Mutating a nanobody against a putative quinol monooxygenase

The target is a putative quinol monooxygenase from Thermodesulfobacteriota: MNNNLVFTVQFDIKPEYISIFEKSLLHILNNMSAEDTFVSCYLDKNLSNETRYILYEIWNEPSVEAFIENQGSKEYRTEFNENIDNWTSSEKKVTMLAPVQEWHK

The starting nanobody, numbered sequentially rather than by an antibody scheme, is: EVQLVESGGGLVQAGGSLRLSCAASGFTVRDSIAYWYRQAPGKEREWVAAIYSDGELEYADSVKGRFTISRDNSKNTVYLQMNSLKPEDTAVYYCNVNVRASSGRLVGYWGQGTQVTVSS

All structures and binding outcomes described here are computed predictions, not measurements.

The first mutant, N98D in the nanobody's CDR3, comes out behind the starting design in the prediction. N98 only grazes target N30, and with aspartate the complex cannot be modelled with confidence. A negative charge may be unwelcome here. The starting sequence remains the working design.

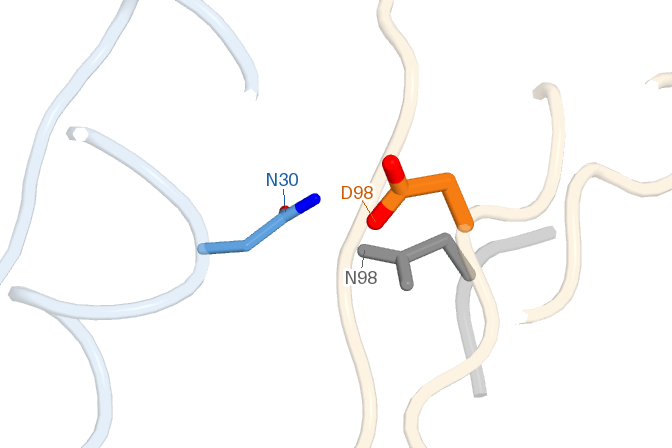
N98D beside target N30, with the old side chain in gray, the new one in orange and the target in blue. Throughout, dashed lines are the polar contacts of just the one model drawn; some don't hold up in repeat predictions, and the text doesn't count them.

R105I, also in CDR3, is predicted to weaken binding greatly. The arginine lies against target Y42 and forms a salt bridge with target D44. Isoleucine offers a hydrophobic surface but no charge to pair with the aspartate, which may be why the mutant finds no reliable placement.

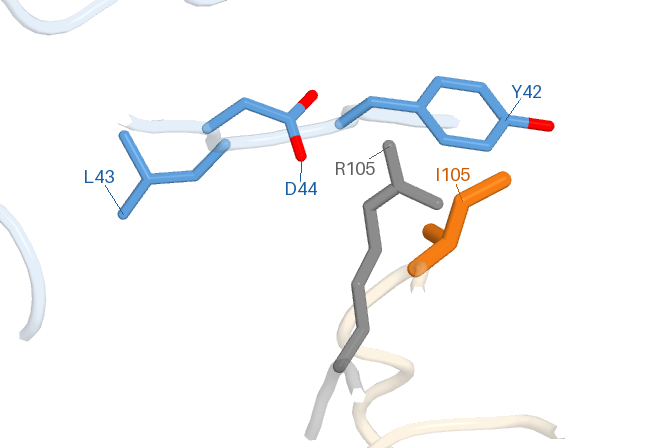
R105I with target Y42, L43 and D44.

With N98A, the modelled interaction stays about the same. Alanine gives up the faint contact with target N30, while the nanobody's framework residue Y37 gains a hydrogen bond to that asparagine. The amide at position 98 seems dispensable, but the mutation is not kept.

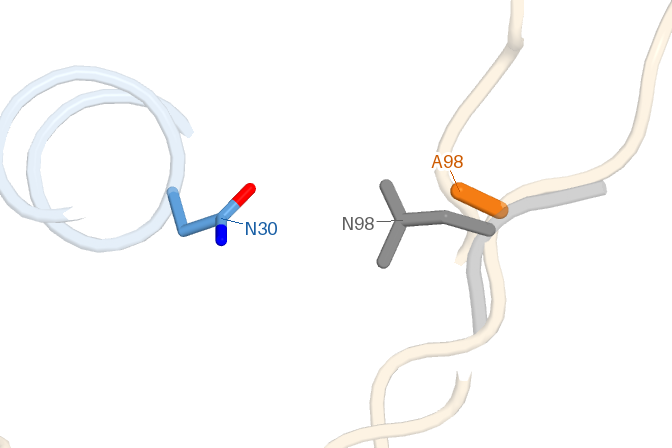
N98A next to target N30.

N98S comes out roughly level with the working design, which stays unchanged. Serine brushes target N30 much as asparagine does, so one small, neutral, polar side chain appears to stand in for another.

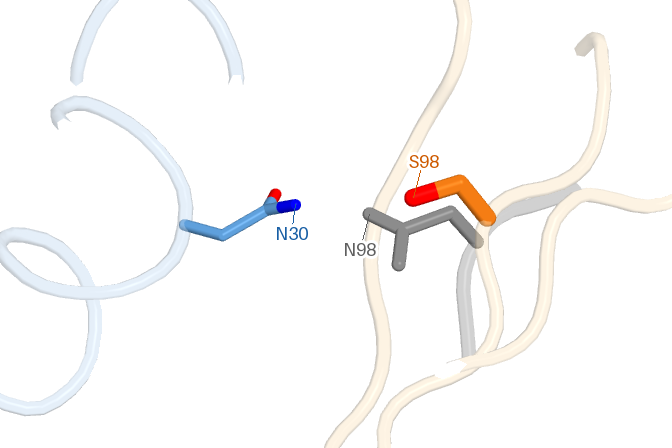
N98S next to target N30.

Y35W, in CDR1, is predicted to strengthen binding. The tyrosine rests on target N30 and hydrogen bonds to it, whereas tryptophan lies against L26 and H27 of the target helix. Nanobody Y37 gains a hydrogen bond to target N30, and nanobody Y52 now meets target K23. The broader ring probably covers the leucine and histidine better while Y37 satisfies the asparagine. Y35W enters the working design.

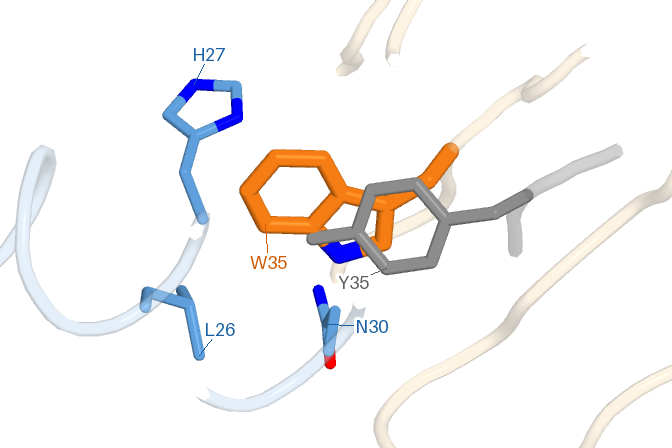
Y35W with target L26, H27 and N30.

Y52A, in CDR2, falls far behind this working design in the prediction. Alanine removes the ring that leans on target K23, and no dependable binding arrangement emerges. Lysine's long hydrocarbon stem can rest on an aromatic ring, a support that a methyl group is unlikely to replace.

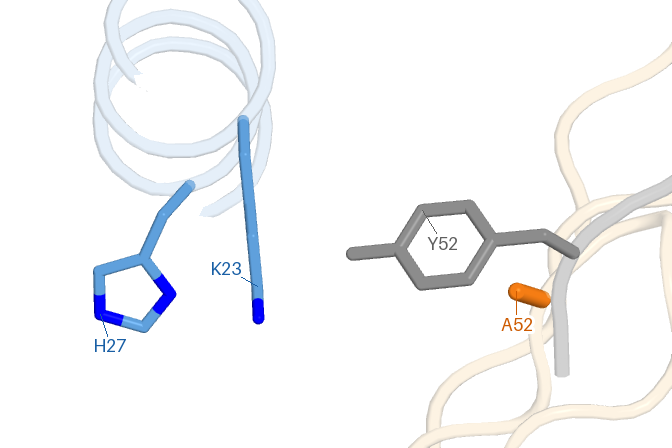
Y52A with target K23 and H27.

The CDR1 mutant I33V is inferior by the score. Isoleucine just reaches target L26, while valine, one carbon smaller, makes no lasting contact. Even this marginal hydrophobic touch may be useful.

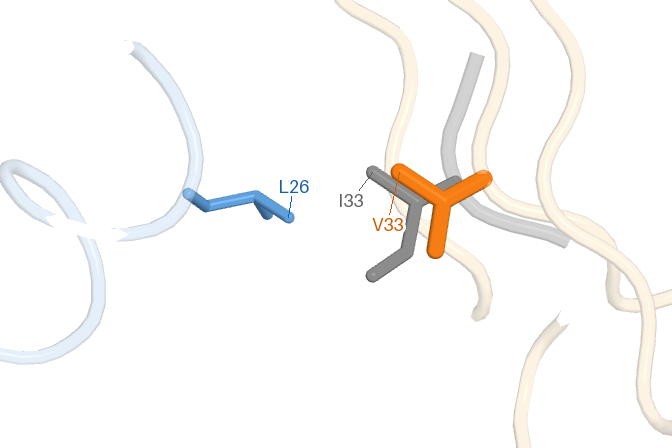
I33V near target L26.

With R105E, the modelled interaction gets much weaker. The arginine's contacts with target Y42 and D44 give way to an uncertain complex. Reversing the charge presumably turns attraction to the aspartate into repulsion.

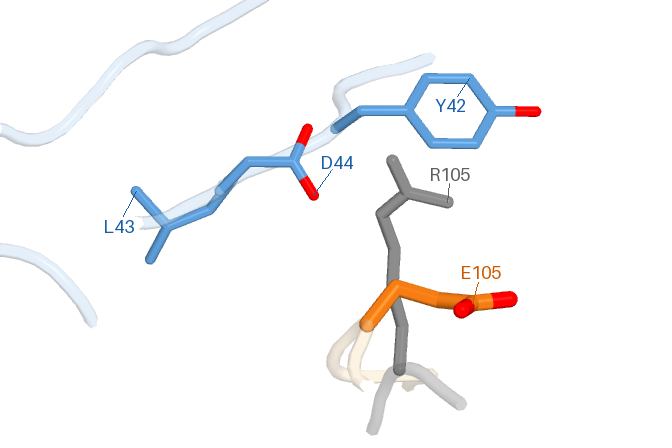
R105E with target Y42, L43 and D44.

R105A is far inferior by the score, and the nanobody cannot be placed reliably. Alanine introduces neither bulk nor a repelling charge, so simply losing the arginine's hold on target Y42 and D44 seems enough to do the damage.

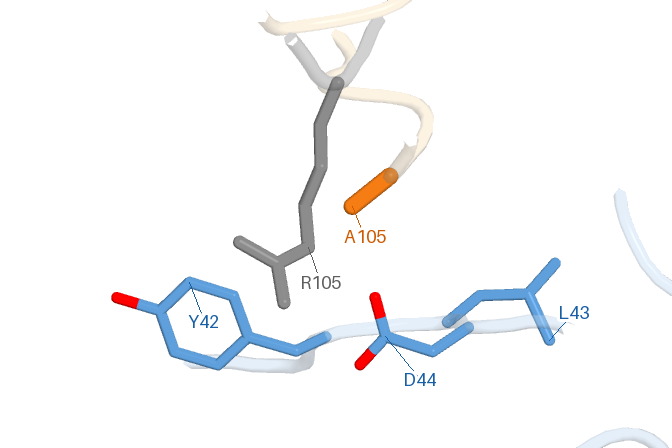
R105A with target Y42, L43 and D44.

N98L is predicted to weaken binding sharply. In the working design, N98 skims target L26 and N30. Leucine settles against L26, and nanobody N96 gains a hydrogen bond to target N30. These gains do not explain the result, a reminder that added contacts need not improve a design.

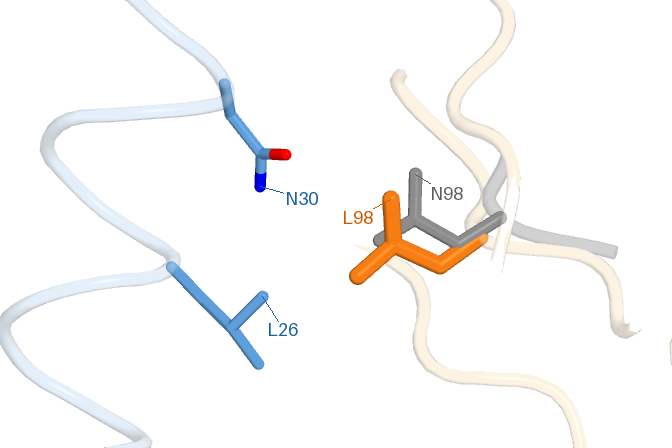
N98L with target L26 and N30.

Y52P comes out far behind in the prediction. Proline loses the tyrosine's contact with target K23, and the salt bridge from nanobody E56 to that lysine also disappears, although nanobody W35 gains contact with target N30. Besides removing the aromatic ring, proline may distort the CDR2 backbone.

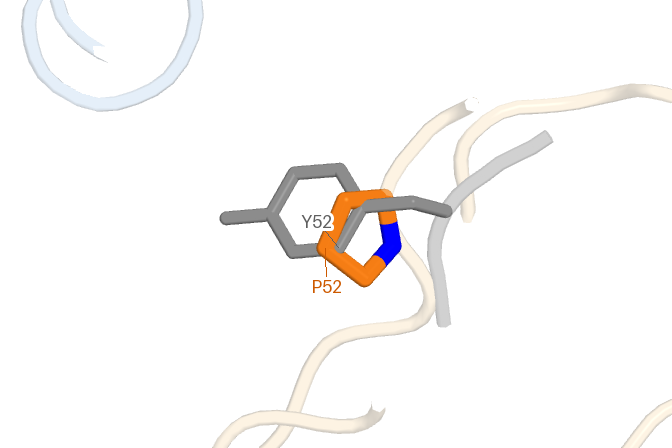
Y52P, with the old binder laid onto the new pose and no target residue near enough to draw.

With N96L, in CDR3, the modelled interaction gets stronger. Asparagine hardly reaches target N30, but leucine sits against it. A polar residue need not have a polar partner: the flat face of an amide can support a nonpolar side chain, which plausibly happens here. N96L joins Y35W in the working design.

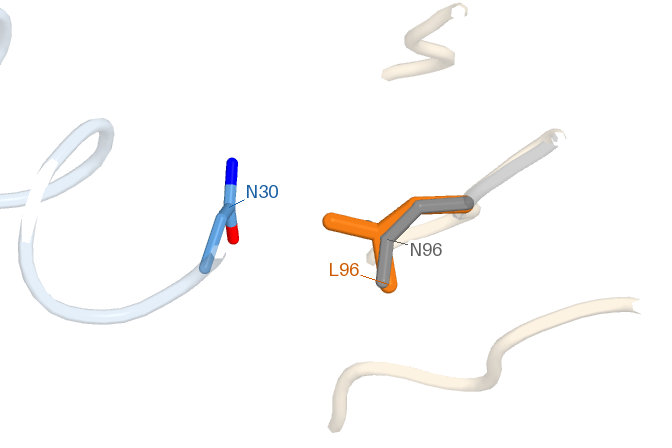
N96L beside target N30.

Y52G is inferior to the updated working design by the score. Glycine has no side chain to meet target K23. The nanobody also loses the E56 salt bridge to that lysine and the W35 contact with target H27, suggesting that the tyrosine helps position its neighbours.

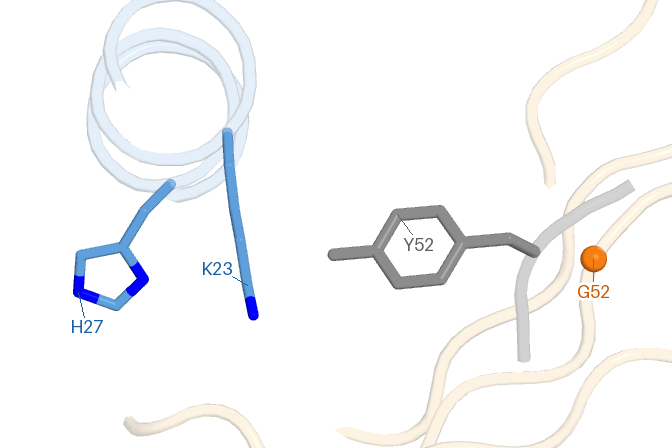
Y52G with target K23 and H27.

The triple mutant Y52N/N98D/R105V is predicted to weaken binding severely. It replaces the ring on target K23, the amide near target N30 and the arginine on target Y42 and D44, leaving no trustworthy model of the complex. Each position has proved sensitive on its own, so the loss cannot be assigned to one mutation.

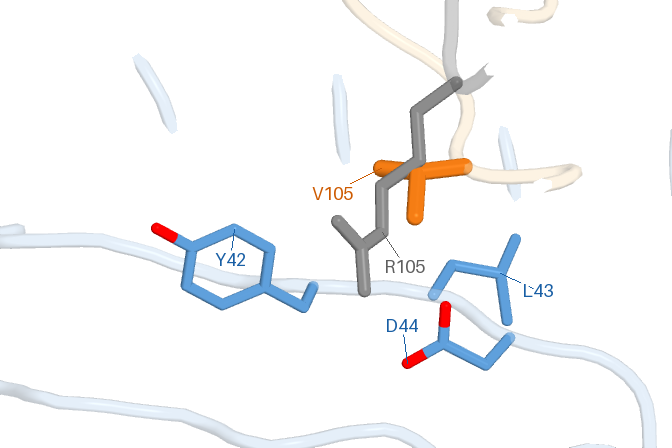
R105V from the triple mutant, with target Y42, L43 and D44.

A34M/V99Y/A101G, spanning CDR1 and CDR3, comes out ahead in the prediction. None of these positions touches the target consistently before or after, but nanobody framework residue E44 gains contact with target Y76. The effect may be indirect, through loop shape or the angle of approach, and no single mutation can be credited. All three enter the working design.

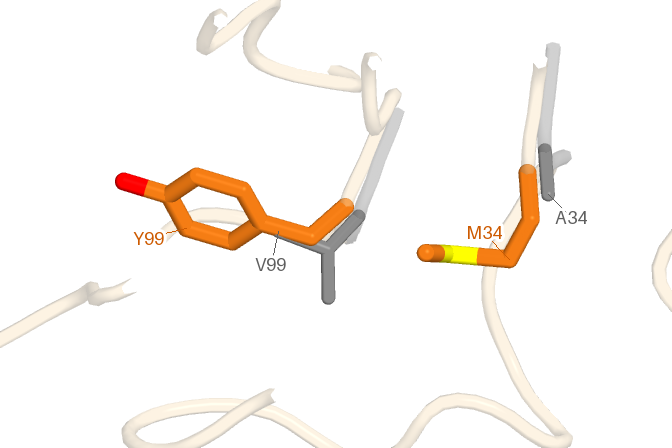
A34M and V99Y, with no target residue near enough to draw.

With N98H, the modelled interaction gets weaker. Where asparagine only brushes target L26 and N30, histidine presses on the first and hydrogen bonds to the second. However, nanobody W35 loses contact with target H27, nanobody E44 leaves target K74, and a backbone hydrogen bond between nanobody R45 and target N31 disappears. The larger side chain seems to gain local contacts at the expense of the wider fit.

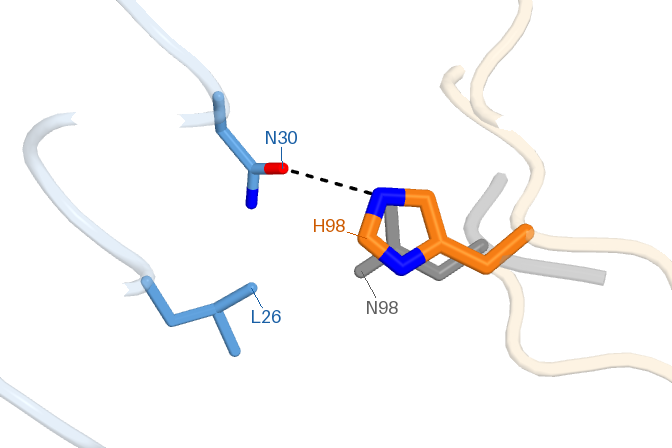
N98H with target L26 and N30.

R105S comes out behind in the prediction. Serine keeps neither the contact with target Y42 nor the salt bridge to target D44. Polarity alone is apparently no substitute for arginine's reach and charge.

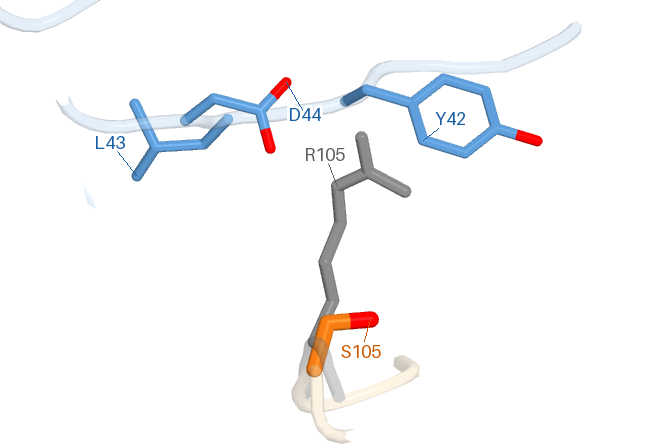
R105S with target Y42, L43 and D44.

I33Q is predicted to weaken binding. Glutamine grazes target L26 as isoleucine does, and nanobody Y37 gains a hydrogen bond to target H27. The contacts offer no clear explanation, though a polar amide may suit the neighbouring leucine less well.

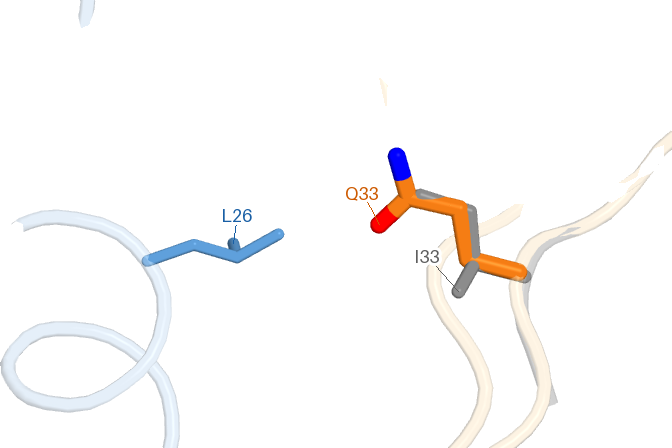
I33Q near target L26.

The best design carries A34M/Y35W/N96L/V99Y/A101G, comes out far ahead of the start in the prediction and has a confidently modelled interface. Its sequence is: EVQLVESGGGLVQAGGSLRLSCAASGFTVRDSIMWWYRQAPGKEREWVAAIYSDGELEYADSVKGRFTISRDNSKNTVYLQMNSLKPEDTAVYYCLVNYRGSSGRLVGYWGQGTQVTVSS

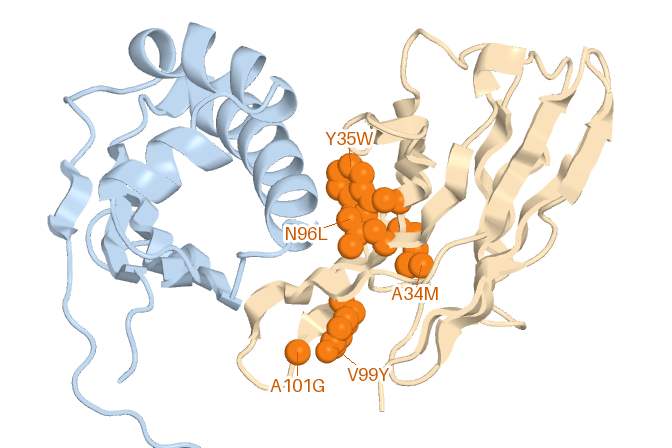
The final complex, with the target in pale blue, the nanobody in pale orange and side chains that differ from the start as orange spheres.

Against this target, the predictions favor close coverage of the helical surface from K23 to A34. On the nanobody, that means tryptophan at position 35 against target L26 and H27, and leucine at 96 against target N30. The framework contributes too: Y37 hydrogen bonds to target N30, W47 lies on target H27, R45 and W110 together engage target N31, S33 and A34, and E44 reaches target K74 to Y76. Away from that helical surface, the predictions favor arginine at 105, whose length and positive charge suit target Y42 and D44. Hydrophobic, small and acidic replacements all fare worse.

The predictions also favor keeping isoleucine at 33, the A34M/V99Y/A101G set as a group, and tyrosine at 52, although in the final model it is nanobody E58 that rests on target K23 and forms a salt bridge with it. Position 98 is best left modest in size and neutral, as asparagine, serine or alanine. The changes to avoid are shortening I33 or making it polar, removing the aromatic ring at 52, giving up R105, and placing aspartate, leucine or histidine at 98, even where the new side chain adds contacts.